A tryptophan on a helix near the C terminus is the landmark of this site on the SUKH-4 immunity protein. It sits among acidic side chains, and a neighbouring patch of strands and glycine-rich loops completes the surface. The binder is a 123-residue nanobody. Every structure and every change in binding described here comes from a computational model, and none is measured.

Target sequence: MASAPLRAPHAYPTTERMIMSNESIDEESPQFSMTQLHFRESVEDPRVPKYFDVPDEAIGSVYQALDFLEPVTIGAHGEFVKFGSTGLFGSILWDPRTGHVVQSGKSLEHVVLVNTNLERFSLCVRGLIERYPFDADEGGDSWDAAAQDVEDFLRHTDPEAYATEGNLWYELKWDIINGDFS

Starting nanobody: QVQLQESGGGLVQAGGSLRLSCTASGRTVSTLATGWFRQAPGKDREFVAAIRGRSGSTDNAGSVKGRFTISRDNAKNTVYLQMNSLKPEDTAVYYCAAQAFGRVSDADFYEYWGQGTQVTVSS

Computed backbone of the complex, before any changes:
């Protein structure tokens, strides 16, 4: 299950050149890729895979893989495997009890469901990247339609991911409606 | 770096109104989600209301829905919390907070915080 690779983060190209009004902006568009993450030190838990294959990143601050898997305790919820980040302080983690992908905030006290498993998480990231740039050079009604298409895709790909308002995918809808993704 | 400054707190009688302001410096409020949280003595910090930076969509806690309204003025880089029909249980320190991306009702996703402004509602 957790076998998709994720390559290490590289220097981020979110510089002035990304906001070019001329042609060739597409050369800076994200491409979907997977990377393989390992723990820095072995984890002695038979429920936990030795490595995870996860998406490398998603658009902007939506998601980025770590360099290494990190065992993390989240309050009273127990042990998780952190494999990525969202925003400045958000964590993306895997729950060995359920196989769920969850997010938590800065204090690591609460969890919110993101996806029911790593495969569906990866499919959601892939689908998001394949739909980028959501007509980024044009405004108006095309942004509403793009947000609806992404929402329909996400709901079809992992229906339970929308059970809780305010998770990563729910908040992403608002960014797409505005024509911006970070 | 973003800095947030609350103002407008004070003492008010039950049933009265008060408007809190949160002025940002460093980044514009139109690129950040801005939330109000409050903390009464001996209680945990709780979500009050938030406005998303780009869309302008809002969320309110159930306990204040219909009484409090969050809004913004992009030209002044300021977010407002209009508080009507105030009750003694609204007494708290009110904090303004901002974040780039994350769950708007969850304090854990907010990177920037103001110092707080006291609101006291007398019965």
């Amino acid at each position: 299950m957790a076998s998709a690779p994720l390559r290490a983060p590289h220097a981020y190209p979110t510089t002035e050149r990304m906001i070019m009004s001329n042609e060739s902006i597409d050369e800076e568009s994200p491409q979907f890729s997977m990377t393989q993450l390992h723990f820095r030190e072995s984890v002695e838990d038979p429920r936990v895979p030795k490595y995870f294959d996860v998406p490398d990143e998603a658009i902007g601050s939506v998601y980025q893989a770590l360099d290494f898997l990190e065992p993390v305790t989240i309050g009273a919820h127990g042990e998780f495997v952190k494999f990525g980040s969202t925003g400045l302080f958000g964590s993306i983690l895997w729950d060995p009890r359920t196989g769920h992908v969850v997010q938590s905030g800065k204090s690591l006290e609460h969890v919110v469901l993101v996806n029911t498993n790593l495969e569906r998480f990866s499919l959601c990231v892939r689908g998001l990247i394949e739909r980028y740039p959501f007509d980024a050079d044009e405004g108006g009604d095309s942004w509403d339609a793009a947000a609806q298409d992404v929402e329909d895709f996400l709901r079809h790909t992992d229906p339970e991911a929308y059970a809780t308002e305010g998770n990563l995918w729910y908040e992403l809808k608002w960014d797409i409606i505005n024509g911006d993704f970070s | 770096q973003v800095q947030l400054q609350e103002s407008g707190g004070g003492l008010v009688q039950a049933g009265g109104s008060l408007r809190l302001s949160c002025t940002a410096s460093g980044r514009t409020v139109s690129t950040l989600a801005t939330g109000w949280f409050r903390q009464a003595p001996g209680k945990d910090r709780e979500f009050v209301a938030a406005i998303r930076g780009r869309s302008g969509s809002t969320d309110n806690a159930g306990s204040v829905k219909g009484r409090f309204t969050i809004s913004r003025d992009n030209a002044k880089n300021t977010v407002y919390l209009q508080m009507n029909s105030l009750k003694p249980e609204d007494t708290a320190v009110y904090y303004c907070a901002a974040q780039a991306f994350g769950r708007v009702s969850d304090a854990d996703f907010y990177e920037y915080w103001g110092q707080g402004t006291q609101v006291t509602v007398s019965s």

Numbering runs sequentially along each chain, with no antibody scheme applied. At the start, the binder's CDR2 addresses that tryptophan, target W174: R52 and S57 pack against it, while R52 and R54 form salt bridges with target E171 and D180. From CDR3, F101 lies against the same helix, and D108, F109 and E111 meet the strands and loops. Each mutant is built on the best design so far, the incumbent, and judged against it.

## S55→K

Consider S55→K, at a CDR2 serine that only grazes target W174 and N178. It is predicted to improve binding, and becomes the incumbent. The lysine reaches a salt bridge with target D144, packs on I177 and N178, and makes a backbone hydrogen bond to N178. Its binder neighbours adjust too: R54 stops packing on target D180 but hydrogen-bonds to the backbone of N178 and G179, and G56 bonds to N178. A long cation probably helps by reaching an acid that serine cannot.

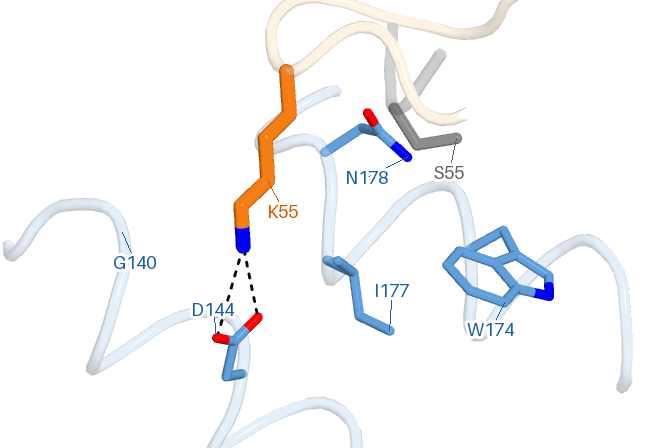
S55→K near target D144, I177 and N178, with the old side chain gray, the new one orange and target residues blue. Each close-up shows one of several predicted models, with close polar atoms joined by dashes; the text goes by what most predictions agree on, which may be fewer bonds.

## F109→W

F109, in CDR3, rests on target G90, S104 and G105. With F109→W, modelled binding improves over the incumbent, and the tryptophan stays. It keeps those contacts and extends to target T86 and Q103. Glycines leave backbone exposed, and the broader indole likely covers this surface more fully.

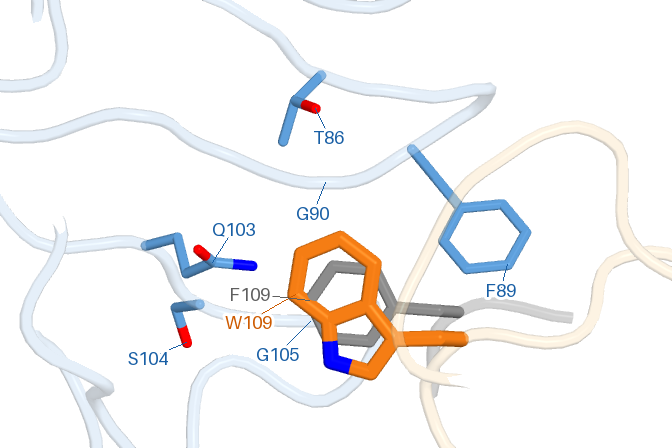
F109→W with target T86, F89, G90, Q103, S104 and G105.

## R103→N

The binder's R103 packs on target G166 and hydrogen-bonds to its backbone. Introducing R103→N increases the predicted affinity, so it is carried forward. Asparagine keeps the packing and gives up the hydrogen bond, which means the contacts do not explain the gain. Perhaps a short side chain is simply easier to accommodate beside this target loop.

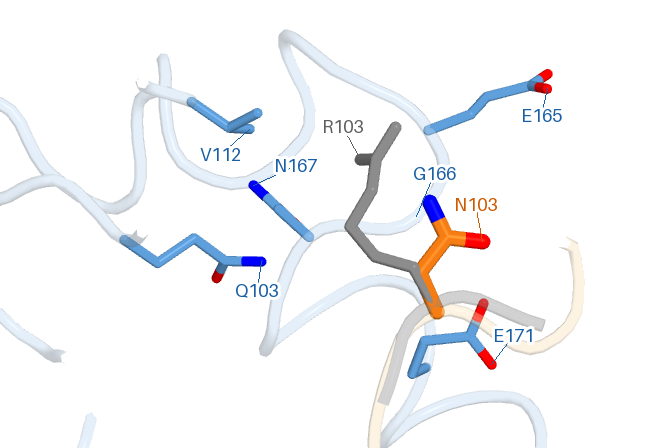
R103→N beside target E165, G166, N167 and E171.

## G53→Y

G53→Y puts a large ring at a CDR2 glycine that has only marginal contact with target N178 and D180. The model flags it as probably far looser than the incumbent, and it is dropped. The tyrosine does hydrogen-bond to target D175 and pack on D175, N178 and D180, but the binder's R54 loses its backbone hydrogen bond to D180. The ring may be too bulky to fit without disturbing the loop, a cost that its new contacts would not repay.

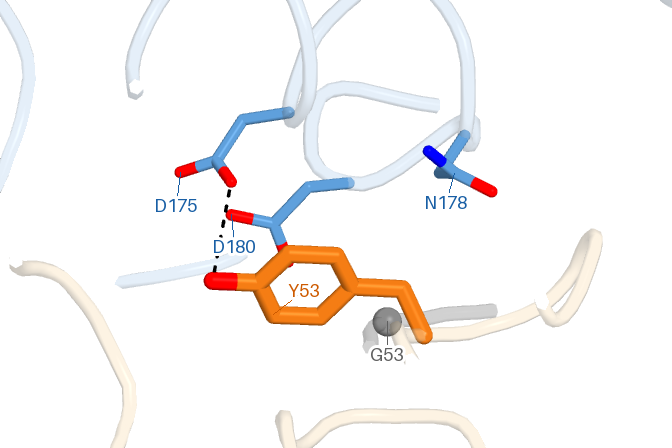
G53→Y with target D175, N178 and D180.

## N103→F + D108→I + Y110→F

The change here is N103→F + D108→I + Y110→F, all in CDR3. N103 packs on target G166, D108 packs and hydrogen-bonds along target G105 to S107, and Y110 just brushes target F89. The computed hold on the target is much looser, and the mutant is discarded. The model cannot place it with confidence, so there are no new contacts to read. Isoleucine cannot make the aspartate's side-chain hydrogen bonds, but this mutant does not apportion the blame.

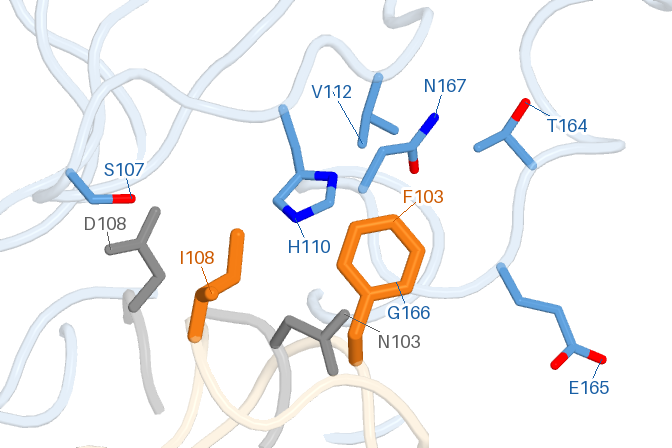
The D108→I and N103→F mutations, with target S107, H110, V112 and T164 to N167.

## N103→F

If the binder undergoes N103→F alone, replacing the asparagine that lies against target G166, its complex is expected to form far less readily. The asparagine stays. Phenylalanine still packs on G166 and adds target E171, but a bulky nonpolar ring beside a carboxylate is plausibly a poor trade. This mutation is enough for a large predicted loss, so the preceding mutant tells us little about binder positions 108 and 110.

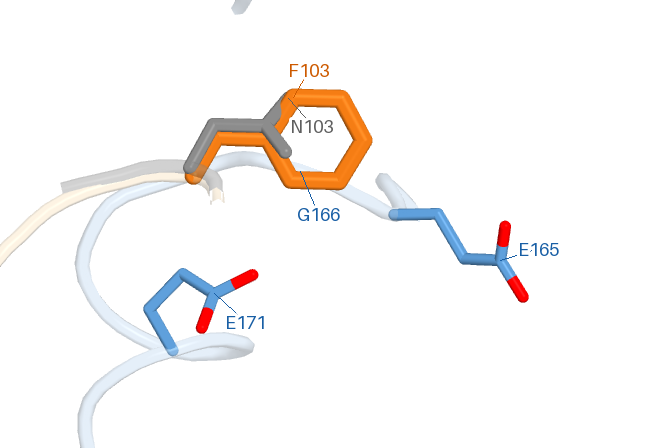
N103→F with target E165, G166 and E171.

## G53→S + R54→H + V104→I

Now consider G53→S + R54→H + V104→I. G53 is barely in reach of target N178 and D180, R54 hydrogen-bonds to target N178, D180 and S182, and V104 skims target E171. The combination is predicted to improve binding and becomes the incumbent.

S53 hydrogen-bonds to target D180, H54 packs on G179 and D180 in place of the arginine's bonds, and I104 makes a backbone hydrogen bond to E171. The binder's R52 gains packing on target N178, while K55 loses it on I177. No single mutation can take the credit, though serine at 53 suggests room for a small donor where tyrosine fares badly.

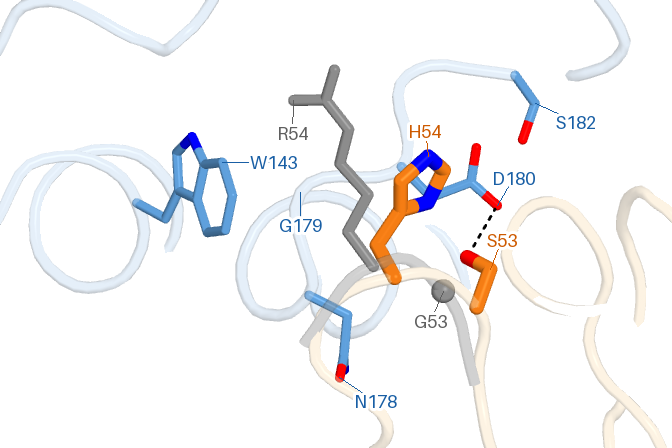
The R54→H and G53→S mutations, with target W143, N178, G179, D180 and S182.

## G56→A + F101→I + E111→D

The binder's G56 makes a backbone hydrogen bond to target N178, and E111 packs on target L88 and F89. F101 nestles between target S61 and V62 and the helix residues L168, E171, L172 and D175. With G56→A + F101→I + E111→D, predicted binding deteriorates sharply, and the incumbent stands. No reliable pose emerges. A stiffer CDR2 turn, the missing ring and a shorter acid are all possible causes.

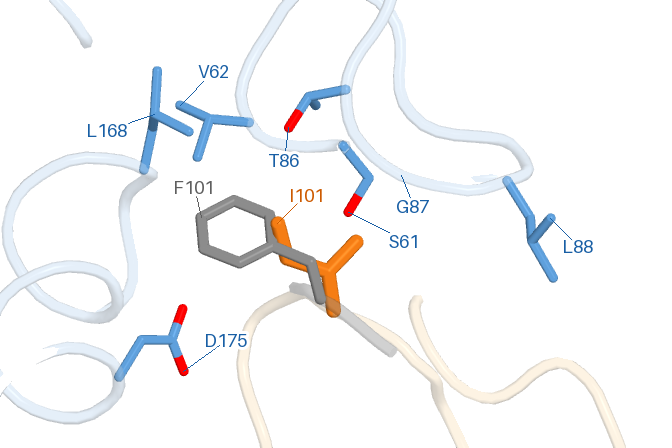
The F101→I mutation, with target S61, V62, T86 to L88, L168 and D175.

## F101→L

F101→L alters only the binder ring lodged between target V62 and the helix bearing L168 and L172. Introducing it decreases the modelled affinity, and phenylalanine is kept. The leucine loses all of the ring's contacts and touches target G87 instead. Hydrophobicity alone seems insufficient: this partly greasy recess probably needs the reach and flat shape of an aromatic ring.

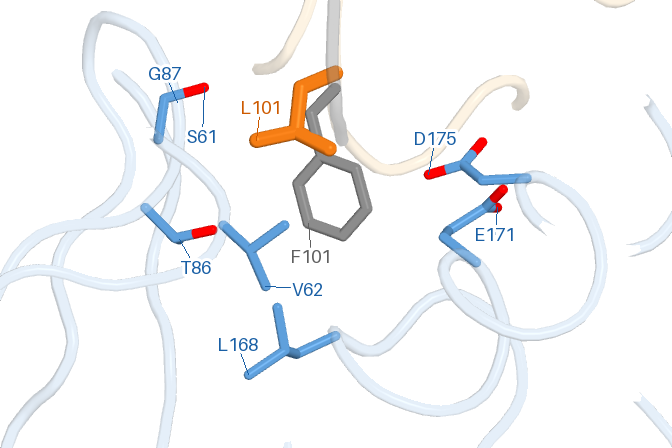
F101→L with target S61, V62, T86, G87, L168, E171 and D175.

## S57→I + D108→N + E111→R

Next is S57→I + D108→N + E111→R. S57 packs on target W174 and hydrogen-bonds to N178, D108 grips the target loop at K106 and S107, and E111 lies on target L88 and F89. This mutant is flagged as probably much looser than the incumbent and is set aside. Its pose is too uncertain to interpret. It removes a hydroxyl, neutralises one acid and reverses the charge of another, and any of these could matter.

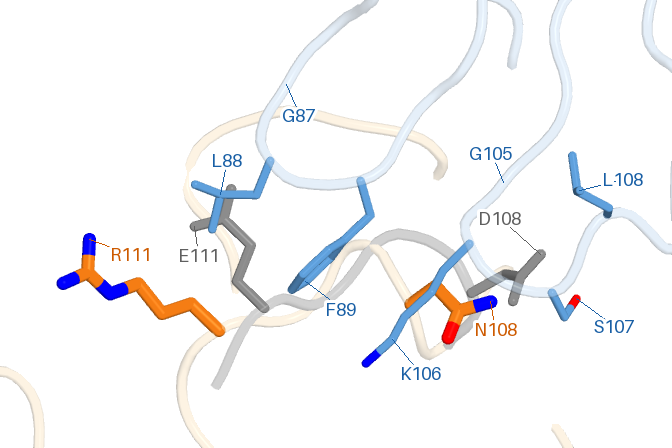
The D108→N and E111→R mutations, with target G87 to F89 and G105 to L108.

## N103→R

The change N103→R returns the starting arginine to the binder position that packs on target G166. The predicted hold is far looser, so asparagine remains. Arginine recovers its hydrogen bond to the G166 backbone and also packs on target V112. Over in CDR2, K55 regains packing on target I177 but loses its backbone bond with N178, while R52 and H54 lose packing on N178 and G179. A long residue here may shift the whole binder at CDR2's expense. Both arginine and phenylalanine now point to a preference for something compact.

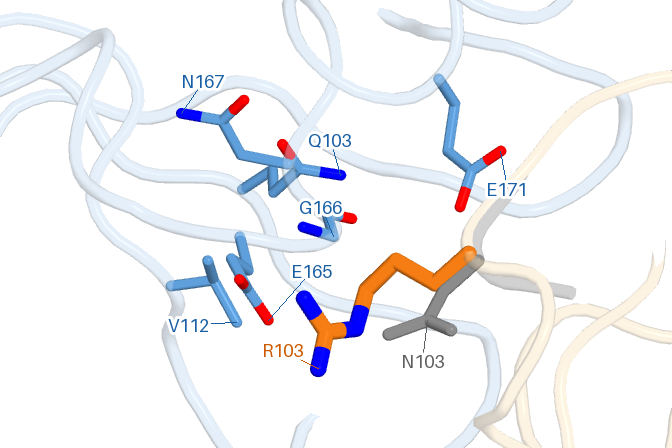
N103→R with target Q103, V112, E165 to N167 and E171.

## K55→R + S57→H + A100→D

K55 forms a salt bridge with target D144 and contacts N178, S57 touches target W174 and N178, and A100 sits at the fringe of target D175 and D180. If the binder undergoes K55→R + S57→H + A100→D, the complex is expected to form more readily, and this mutant becomes the incumbent.

R55 keeps the salt bridge and the backbone bond with target N178, adds packing on G140 and W143, and hydrogen-bonds to the I177 backbone. H57 preserves the serine's contacts and also packs on N178, whereas D100 merely grazes target S61. The larger side chains plausibly fill out the CDR2 interface, but none of the mutations is tested alone.

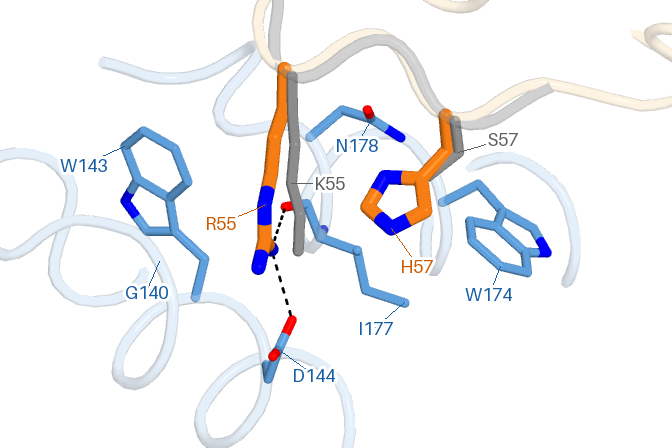
The K55→R and S57→H mutations, with target G140, W143, D144, W174, I177 and N178.

## F101→V + W109→Q + Y112→F

Consider F101→V + W109→Q + Y112→F. F101 fills the recess by target V62 and L168, W109 covers the target patch around G90 and S104, and Y112 hardly meets target L88. Binding is predicted to worsen greatly, and the mutant is not kept. The model finds no convincing arrangement. Losing both aromatic anchors is the likeliest cause, in keeping with the single mutants at those positions.

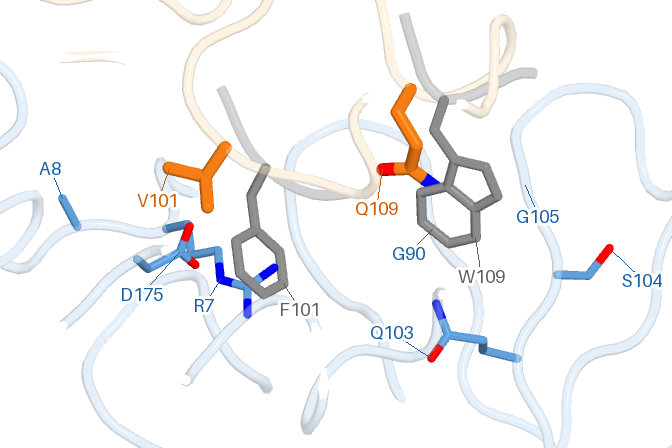
The F101→V and W109→Q mutations, with target R7, A8, G90, Q103 to G105 and D175.

## R52→T + F101→L + G102→A

R52 forms a salt bridge with target E171 and packs on W174 and N178, F101 occupies its recess, and G102 lightly touches target E171. With R52→T + F101→L + G102→A, computed binding falls far below the incumbent's, and the mutant is rejected. There is no trustworthy pose. F101→L is already unfavourable alone, and threonine cannot form R52's salt bridge, which may deepen the loss.

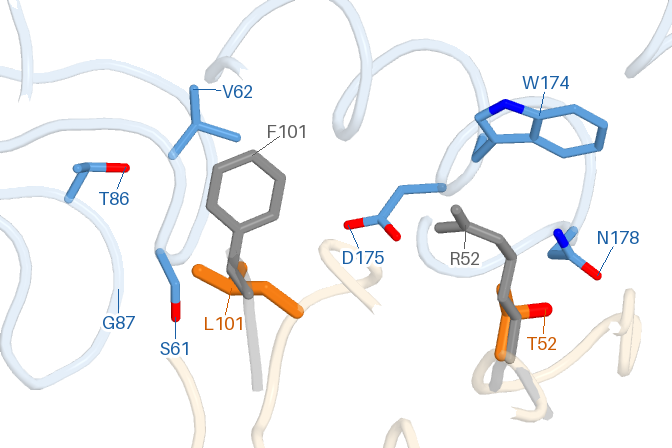
The F101→L and R52→T mutations laid onto the earlier design's pose, with target S61, V62, T86, G87, W174, D175 and N178.

## I104→D + D108→H + E111→D

The binder's I104 makes a backbone hydrogen bond to target E171, and D108 bonds to target K106 and S107. E111 packs on target L88 and F89 and bonds to the L88 backbone. Introducing I104→D + D108→H + E111→D greatly decreases the predicted affinity, leaving the incumbent in place. Again the pose is unresolved. An acid near target E171 could be repelled, and the other mutations could upset the bonds to the target's loops, but these are guesses.

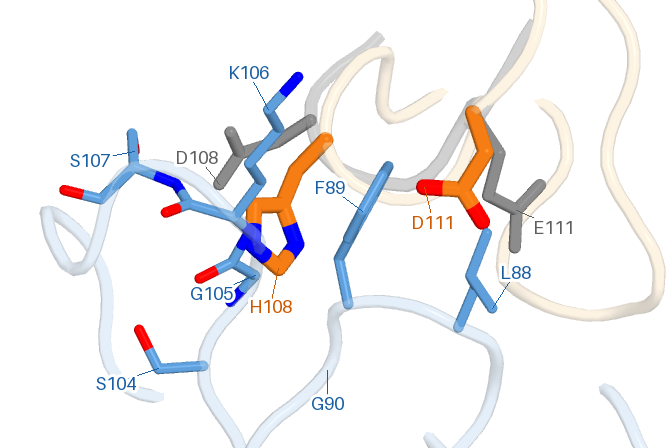
The D108→H and E111→D mutations laid onto the earlier design's pose, with target L88 to G90 and S104 to S107.

## What this target wants

The best design carries G53→S + R54→H + S55→R + S57→H + A100→D + R103→N + V104→I + F109→W. It is predicted to bind far better than the start, and its interface is modelled with confidence.

Final nanobody: QVQLQESGGGLVQAGGSLRLSCTASGRTVSTLATGWFRQAPGKDREFVAAIRSHRGHTDNAGSVKGRFTISRDNAKNTVYLQMNSLKPEDTAVYYCAAQDFGNISDADWYEYWGQGTQVTVSS

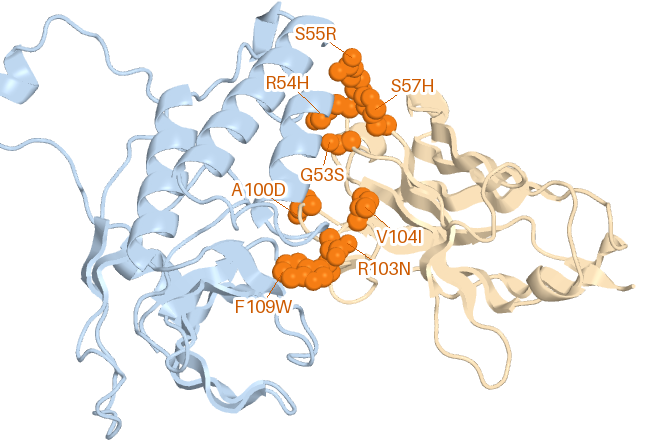
The whole final complex, with the target pale blue, the binder pale orange and the side chains that differ from the start as orange spheres.

In CDR2, the predictions favor a long cation at binder position 55 that reaches target D144. Around it, the best design has R52 paired with target E171, a small hydroxyl at 53 and histidine at 54 facing target D180, and G56 and H57 bonding to target N178. The evidence for these neighbours comes from combined mutations.

In CDR3, the predictions favor phenylalanine at 101 for the recess by target V62, L168 and L172, tryptophan at 109 over target G90 and Q103 to G105, and a compact polar residue at 103. Binder D108 and E111 hydrogen-bond to the target's loops and are sensible to keep, although neither is varied alone.

What the predictions disfavor is bulk at binder positions 53 and 103, even when it adds contacts, and an aliphatic side chain in place of the ring at 101.